The target is a DUF5606 domain-containing protein from Bacteroidota. Its binding site is a patch of beta strands together with the adjoining loops, and the binder is a 69-residue miniprotein.

Target sequence: MELLKEVAHISGKGGLFRIIKPTRSGVIVESLDEAKGRSVVGANSRVSILKEISVYTDSKEGATALADVLSAIHEKYGKPLEINPKTASETAVAGFFAEIVPDYDRDRVYLSDMKKIITWYNTLISHLPEIFEKKAEEAEPLRGPETGESESAAGRETGDQEIEEK

Starting binder sequence: NLYGREKMYELIAYMIYLGRKNGKSTELIFNEESQAWFLFIDDDVFEFYYNPDDDEYYIYYEGKNYLIQ

Backbone model:
């Protein structure tokens, strides 16, 4: 999921964006929706690159990459999710999330984070489905130094409160 | 500097004309935070801005700044 490094959430704006090019003091983004609107995001905006986001877990590593969570959802379902995070019960949302990330940290992963991840998956599968595709030059099975972005500290954003009521 | 501002607007208009004449898409937007115009020509982005330190107008393109004269 290398393309996830080009995908951002922007605080105060709904949905996801693809980072296109830098500007003098910010970035140009394109919305991941039907409009594909381009806009300029300046230095005062809080931009979170999805590739750098992690989900807190009870594992020894303490977290798992959002990329791995999104991949796990896609591997299991392969299509937009039927669960609607806006209308589903809290039990249904948490149950779904526990199915995908059984060891998620129940004290630090909030329901709003789970709903956000469901919404993000549905956005990605609908508007950037190639992010889930495996390339033909997918690595030969030889070793690769998996330069880990397992640095979970960079992903503390999962606690953001950003409830996009629209 | 009214002269530089007029040159900037003339250049923007000319670049839009050339882009359209060559069959490229064009879009112009203003960003309030940076106080700059962004001209999109296909996949190219040109940022036009005013520098109050020297009272001049510039184009930022692909990491470089160009004085508008």
């Amino acid at each position: 999921m290398e393309l996830l490094k080009e995908v951002a959430h922007i605080s105060g704006k709904g949905g996801l964006f693809r980072i296109i090019k830098p500007t003098r003091s910010g970035v140009i983004v394109e919305s991941l929706d039907e409009a594909k609107g381009r806009s300029v995001v300046g230095a005062n905006s809080r931009v979170s690159i999805l590739k750098e986001i992690s989900v807190y877990t009870d594992s020894k590593e303490g977290a798992t990459a959002l990329a791995d969570v999104l991949s796990a959802i896609h591997e299991k379902y392969g299509k937009p999710l039927e669960i609607n995070p806006k209308t589903a019960s809290e039990t249904a949302v948490a149950g779904f999330f526990a199915e995908i990330v059984p060891d998620y940290d129940r004290d630090r992963v909030y329901l709003s984070d789970m709903k956000k991840i469901i919404t993000w998956y549905n956005t990605l599968i609908s508007h950037l489905p190639e992010i889930f595709e495996k390339k033909a030059e997918e690595a030969e099975p030889l070793r690769g130094p998996e330069t880990g972005e397992s640095e979970s500290a960079a992903g503390r954003e999962t606690g953001d409160q950003e409830i996009e009521e629209k | 500097n009214l002269y530089g501002r007029e040159k900037m607007y003339e250049l923007i208009a000319y670049m839009i004309y050339l882009g359209r004449k060559n069959g490229k898409s064009t879009e112009l937007i203003f960003n309030e935070e940076s106080q700059a115009w962004f001209l999109f020509i296909d996949d190219d982005v040109f940022e036009f801005y005013y520098n109050p330190d020297d009272d001049e107008y510039y184009i930022y393109y692909e990491g470089k700044n160009y004085l508008i004269q």

On the target, Lys21, Pro22, Ile28, Arg38, Ser39 and Val40 lie in strands, while Thr23, Arg24, Ser25, Gly42, Ala43 and Asn44 lie in loops. The binder meets this surface with its own strands and loops. All structures here are predictions, and every judgment of binding is computed from their interfaces, not measured. Each design is made from, and compared with, the best one so far, called the template.

The first design changes Tyr49 to Phe in the binder's third strand, and predicted affinity is about the same. Either ring rests against the target's Arg24, which suggests that the hydroxyl adds little. The binder shifts, and its Glu33 loses its packing and backbone hydrogen bond with target Asn44, at no evident net cost. The starting binder remains the template.

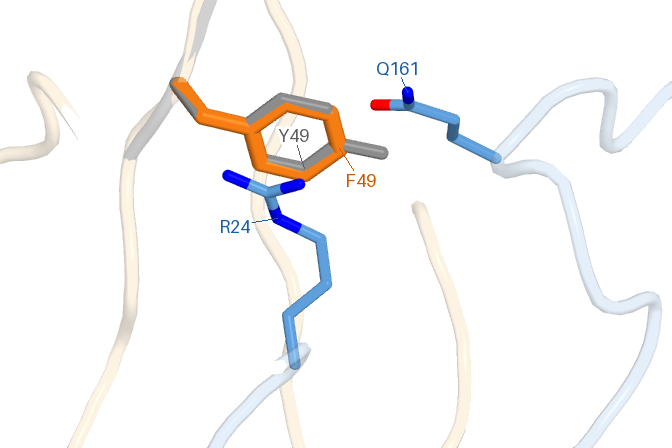
Tyr49 to Phe beside target Arg24 and Gln161, with the old side chain in gray, the new one in orange and target residues in blue. Only one of the repeated predictions is pictured each time, with dashes for its possible hydrogen bonds; only those that persist from model to model count as bonds in the text.

Mutating Tyr3 to Leu in the binder's first helix leaves it about as likely to bind, by the model. The pose moves, but neither side chain keeps a contact with the target, and the mutation is not kept.

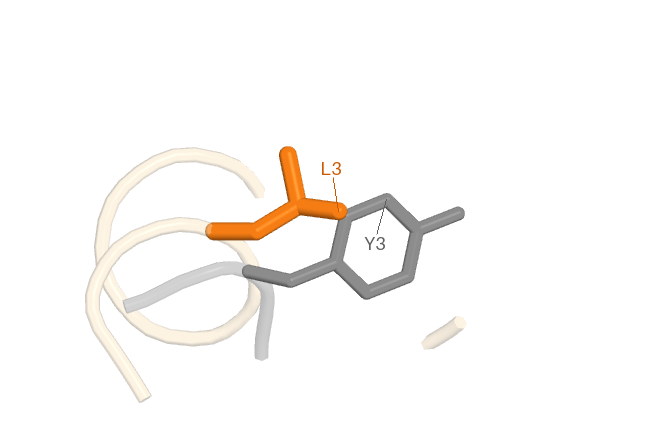
Tyr3 to Leu, with no target residue near enough to draw.

Leu67 to Lys, in the binder's fifth strand, also makes little difference to predicted affinity. Trading a hydrophobic side chain for a charged one is a big chemical change, and the binder does shift, but neither residue engages the target. Leu67 stays.

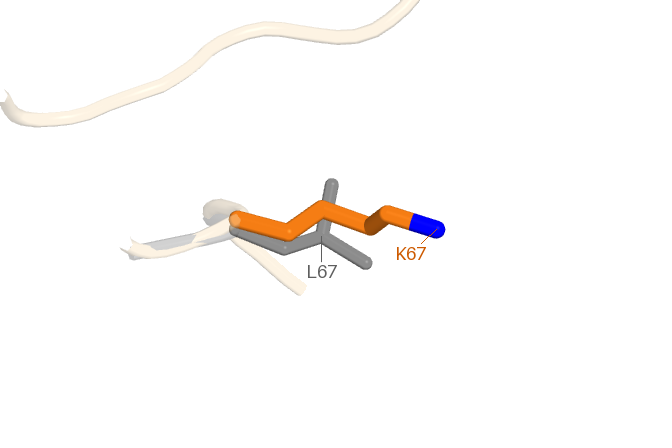
Leu67 to Lys, with no target residue within drawing range.

With Glu47 to Gln in its third strand, the next design is expected to be a far weaker binder. In the template, Glu47 lies against target Arg24, forms a salt bridge with its side chain and hydrogen bonds to its backbone. With glutamine, the binder cannot be placed reliably. Glutamine has nearly the same shape but no charge, so the negative charge is probably what matters. Glu47 is retained.

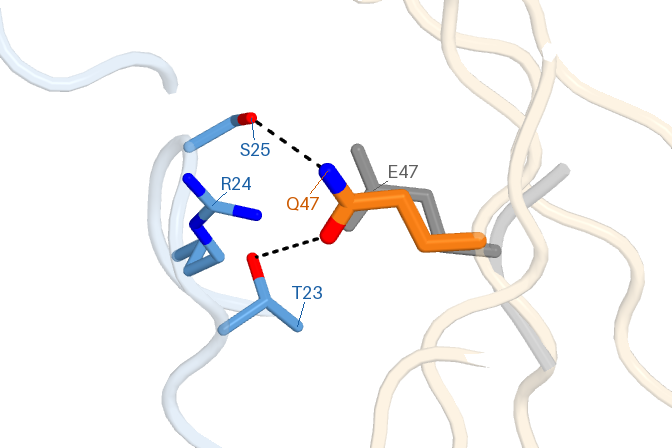
Glu47 to Gln, with target Thr23, Arg24 and Ser25.

Ile29 to Gln, in the binder's first strand, is predicted to stabilize the complex. Isoleucine only grazes target Arg38, whereas glutamine hydrogen bonds to that residue's backbone. An exposed strand backbone offers polar groups that a hydrocarbon side chain cannot satisfy, and a long side chain ending in an amide seems well suited to reach them. This design becomes the template.

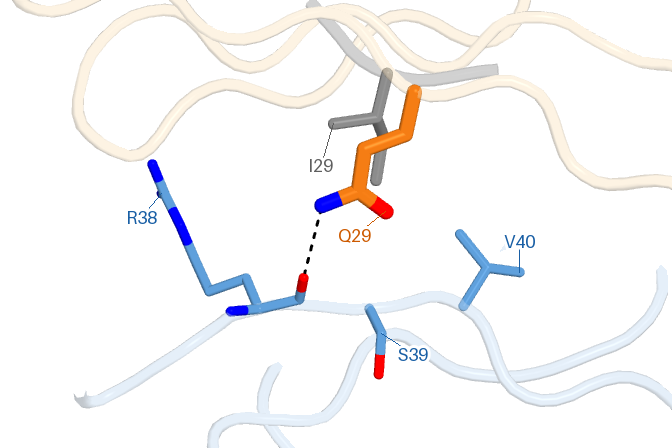
Ile29 to Gln alongside target Arg38, Ser39 and Val40.

When Phe40 is changed to Ile in the binder's second strand, predicted affinity is far lower. The phenyl ring sits against target Ile28 and Arg38, and without it no dependable arrangement of the complex emerges. Isoleucine is hydrophobic too, so the ring's reach and flat face are the likelier reasons it suits this spot. The template keeps Phe40.

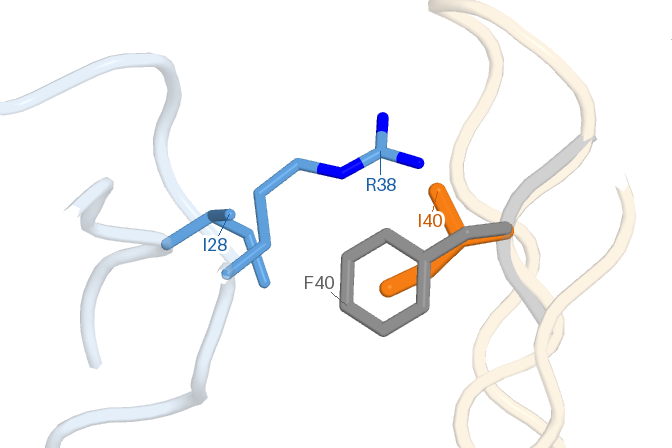
Phe40 to Ile, with target Ile28 and Arg38.

Tyr60 to Trp, in the binder's fourth strand, gives a design that is expected to be a stronger binder. Tyrosine lies against target Thr23 and Arg24; tryptophan keeps that packing and extends it to Pro22. The larger indole probably helps by covering more surface, and proline rings are common partners for aromatic side chains. Trp60 joins Gln29 in the template.

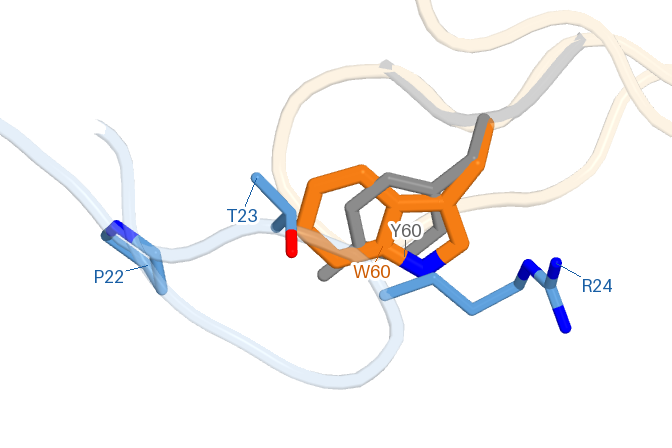
Tyr60 to Trp next to target Pro22, Thr23 and Arg24.

Changing Tyr49 to Lys in the third strand makes the binder much less likely to bind, by the model. The tyrosine packed against target Arg24, and the lysine variant has no trustworthy pose. Since phenylalanine was tolerated here, the trouble is plausibly the loss of the ring, a positive charge placed beside an arginine, or both. Tyr49 stays.

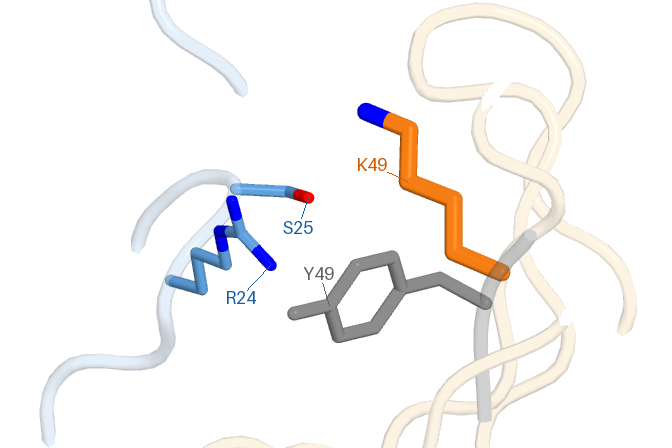
Tyr49 to Lys, with target Arg24 and Ser25.

Glu47 to Tyr, on the same binder strand, is predicted to destabilize the complex greatly. Where glutamate held target Arg24 by both side chain and backbone, tyrosine leaves the binder's placement uncertain. An aromatic ring can stack on arginine, but at this position it apparently cannot stand in for a carboxylate. The mutation is dropped.

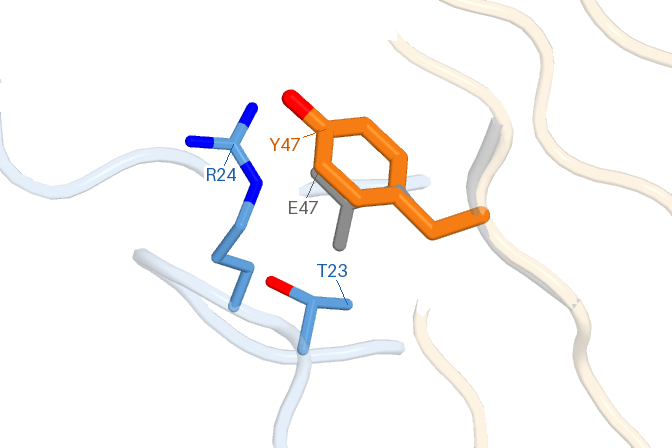
Glu47 to Tyr near target Thr23 and Arg24.

The next design changes Glu27 to Ser in the binder's first strand, and its predicted affinity is lower. Glu27 formed a salt bridge with target Arg38 in the starting complex, though in the current template it only brushes that residue. Serine makes no lasting contact, and the binder shifts. Opposite charges attract even without close contact, which may explain why glutamate still helps. It is retained.

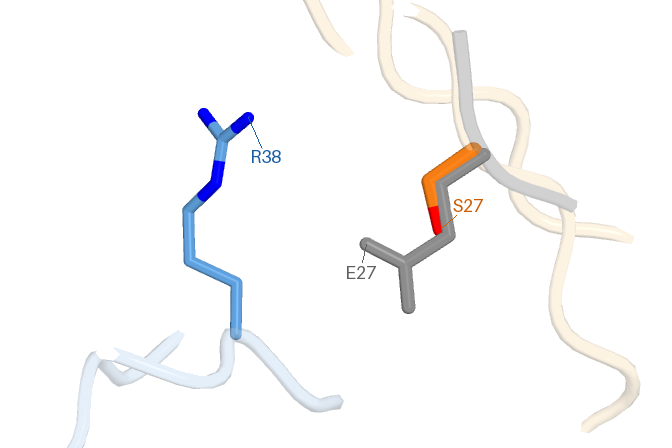
Glu27 to Ser, with target Arg38.

With Gln29 to Thr, also in the first strand, the design is expected to be a weaker binder. The hydrogen bond to the backbone of target Arg38 disappears, threonine finds no other steady partner, and the pose moves. Threonine is polar but, like the earlier isoleucine, branches close to the backbone, so the position seems to need reach as well as polarity. Gln29 stays.

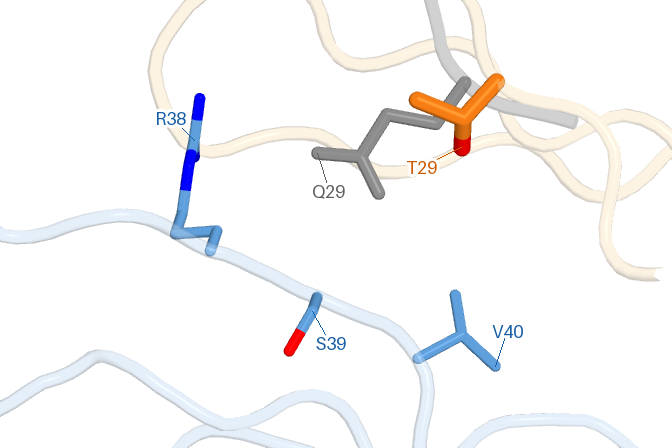
Gln29 to Thr alongside target Arg38, Ser39 and Val40.

Mutating the binder's Glu47 to Leu leaves predicted affinity far lower. Leucine could in principle pack against target Arg24, but its side chain can form neither the salt bridge nor the hydrogen bond, and no reliable complex is predicted. Packing alone appears insufficient here, and the template is unchanged.

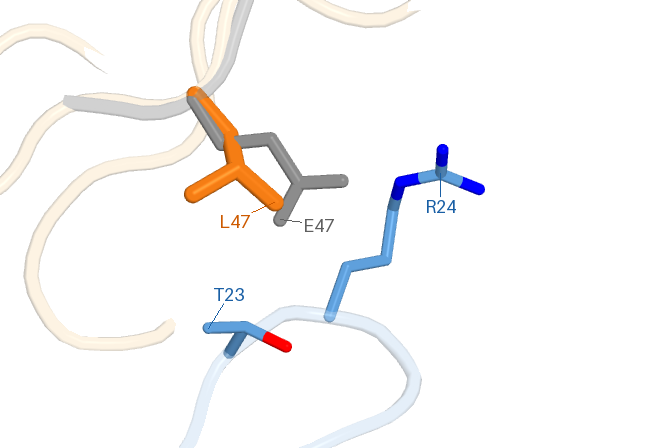
Glu47 to Leu near target Thr23 and Arg24.

A design combining Glu33 to Leu in a binder loop, Glu47 to Lys in the third strand and Lys64 to Gln in the fifth is much less likely to bind, by the model. In the template, Glu33 nestles against target Gly42 and Asn44, hydrogen bonding to the Asn44 side chain and the backbone of Ala43 and Asn44, while Lys64 has no steady partner. The variant cannot be positioned with confidence. Reversing the charge that faces target Arg24 is a likely cause, but its effect cannot be separated from the others. None is kept.

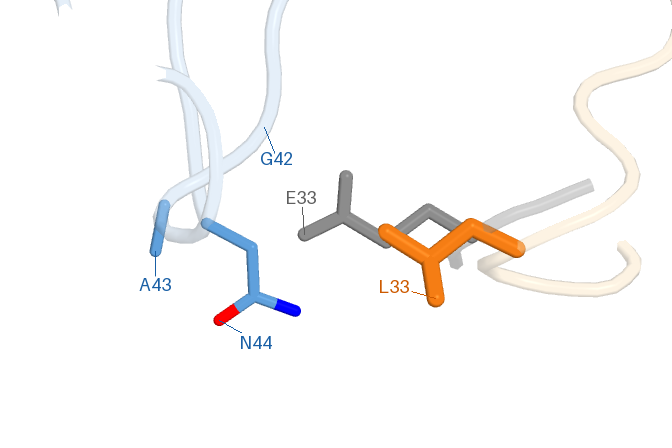
Glu33 to Leu, with target Gly42, Ala43 and Asn44.

Asp42 to Leu, in the loop after the binder's second strand, is predicted neither to stabilize nor to destabilize the complex appreciably. This residue hydrogen bonds to target Arg38 through its own backbone, and leucine preserves that bond although the pose shifts. That probably explains why the side chain matters so little. The template keeps Asp42.

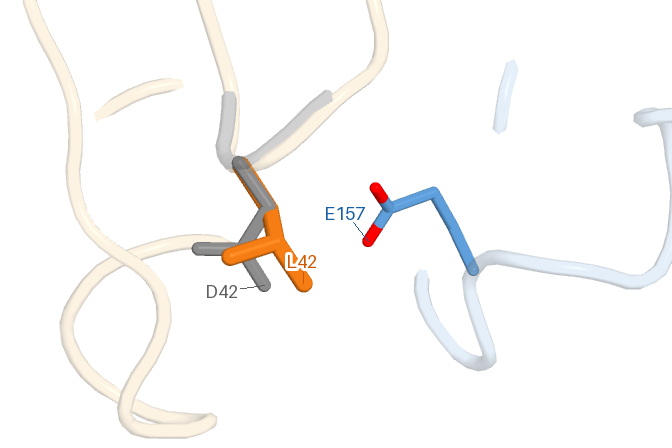
Asp42 to Leu, with target Glu157.

Together, the binder mutations Glu33 to Leu, Glu47 to Asp and Lys64 to Leu give a far lower predicted affinity. Leu33 loses hold of the target loop from Gly42 to Asn44. The shorter Asp47 keeps the packing and salt bridge with target Arg24 but not the bond to its backbone, and position 64 still makes no steady contact. As the binder shifts, its Asn31, Val45 and Trp60 also come away from target Val40, Lys21 and Pro22, respectively. No single mutation can be blamed, but keeping the salt bridge is not enough to protect this design, which is set aside.

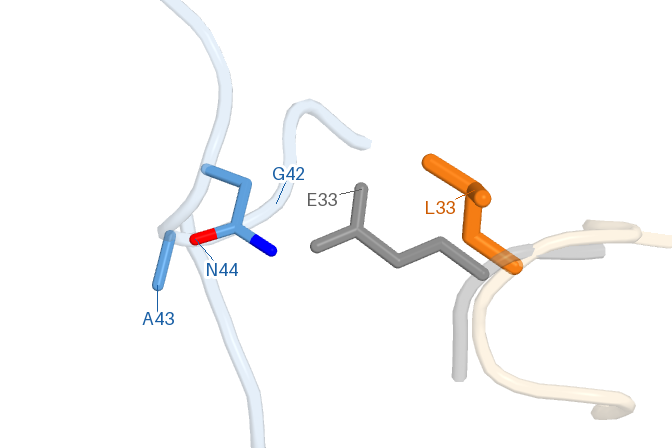
Glu33 to Leu in this combination, beside target Gly42, Ala43 and Asn44.

Ser34 to Tyr in a binder loop, made along with Tyr49 to Glu and Lys64 to His, is expected to yield a much weaker binder. In the template, Ser34 just skims target Arg24 and Ser25, Tyr49 leans on Arg24, and Lys64 has no regular contact. The variant's pose is too uncertain to interpret. Losing the ring at 49 would fit the earlier lysine result, though added bulk at 34 could also interfere. The template stands.

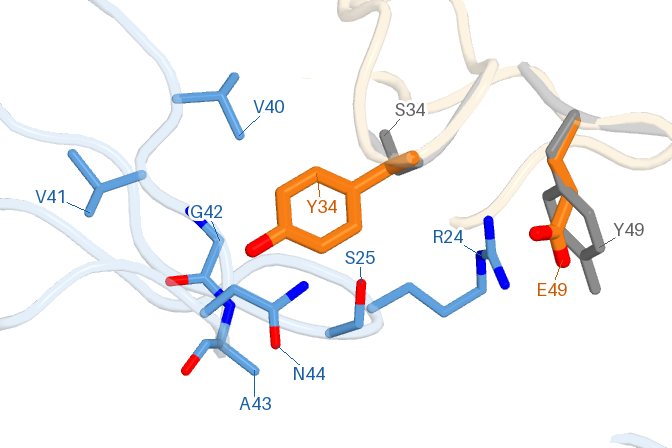
Ser34 to Tyr and Tyr49 to Glu, with target Arg24, Ser25 and Val40 through Asn44.

The combination of Gln29 to Arg, Glu47 to Gln and Tyr49 to Asp in the binder's strands is predicted to destabilize the complex severely. It replaces the side chain bonded to the backbone of target Arg38, along with the acid and the ring that meet target Arg24, and no convincing pose remains. Glu47 to Gln was very damaging by itself, so this result says little about the other two mutations. All are discarded.

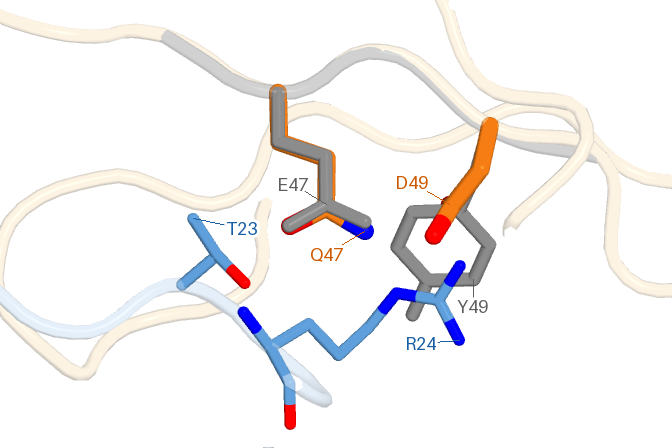
Glu47 to Gln and Tyr49 to Asp near target Thr23 and Arg24.

Lys64 to Tyr, alone in the binder's fifth strand, leaves predicted affinity essentially unchanged. Neither residue holds a contact with the target. This tolerance suggests that the earlier combinations involving position 64 suffered mainly from their other mutations, although they put different residues here. Lys64 stays.

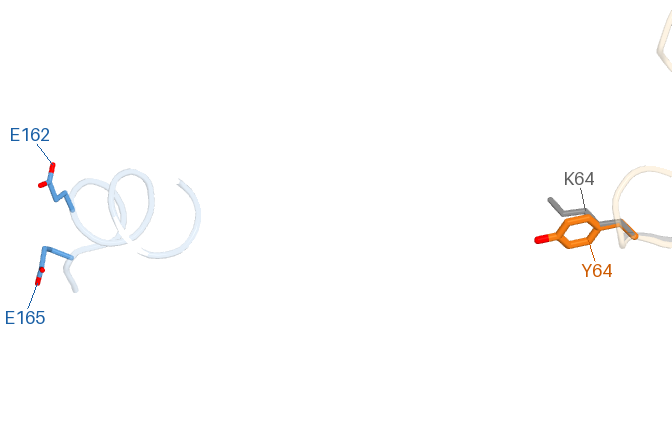
Lys64 to Tyr, with target Glu162 and Glu165.

With Glu6 to Arg in the binder's first helix, Asn31 to Asp in its first strand and Asn65 to Asp in its fifth, predicted affinity is higher. The pose shifts, but the contacts do not explain the gain. Position 6 has no steady target contact before or after, Asp31 lies against target Val40 as asparagine did, and Asp65 gives up a glancing contact with target Arg24. The new acids may complement a positively charged site, though no mutation can be credited individually. All three are carried forward.

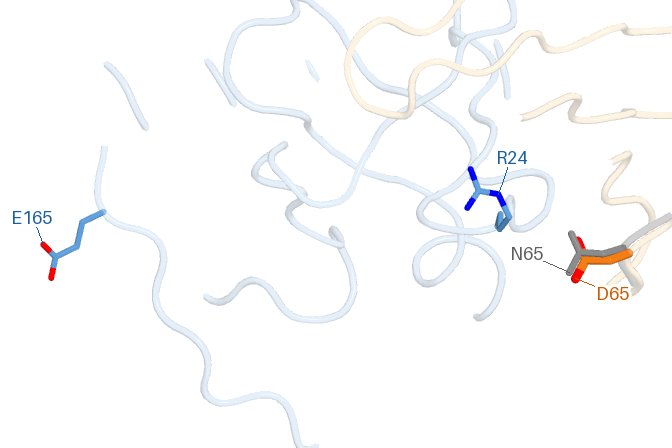
Asn65 to Asp, with target Arg24 and Glu165.

That design is the best of the series. It carries Glu6 to Arg, Ile29 to Gln, Asn31 to Asp, Tyr60 to Trp and Asn65 to Asp. Its interface is predicted with confidence, and it is expected to be a far stronger binder than the starting design.

Final binder sequence: NLYGRRKMYELIAYMIYLGRKNGKSTELQFDEESQAWFLFIDDDVFEFYYNPDDDEYYIWYEGKDYLIQ

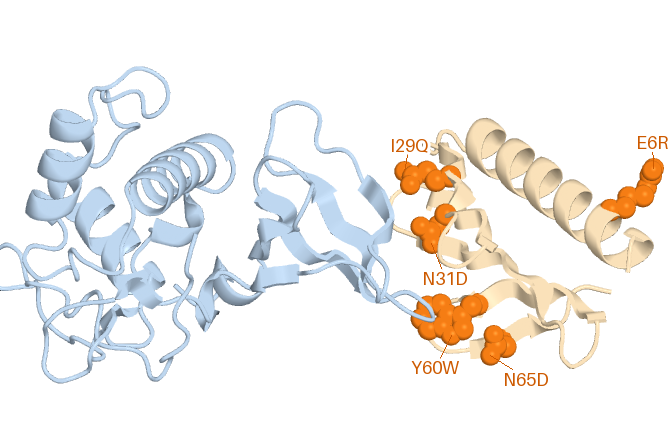
The whole final complex, with the target in pale blue, the binder in pale orange and side chains that differ from the start as orange spheres.

The predictions favor, above all, a binder that surrounds target Arg24 with a negative charge and aromatic rings. That means glutamate at binder position 47, reaching both the arginine's side chain and its backbone, tyrosine or phenylalanine at 49, and tryptophan at 60 to extend the packing to target Pro22. Alongside, they favor Phe40 against target Ile28 and Arg38. The binder's Phe38 and Val45 complete this hydrophobic patch, though neither was varied.

Around that core, the predictions favor polar side chains long enough to reach their partners: Gln29 for the backbone of target Arg38, Glu27 near that arginine's charge, and probably Glu33 for the target loop from Gly42 to Asn44, although it was changed only in combination. The single mutations at binder positions 3, 42, 64 and 67 make little difference. The changes to avoid, by the model, are removing the charge at 47, giving up the ring at 40 or 49, and shortening the side chain at 27 or 29.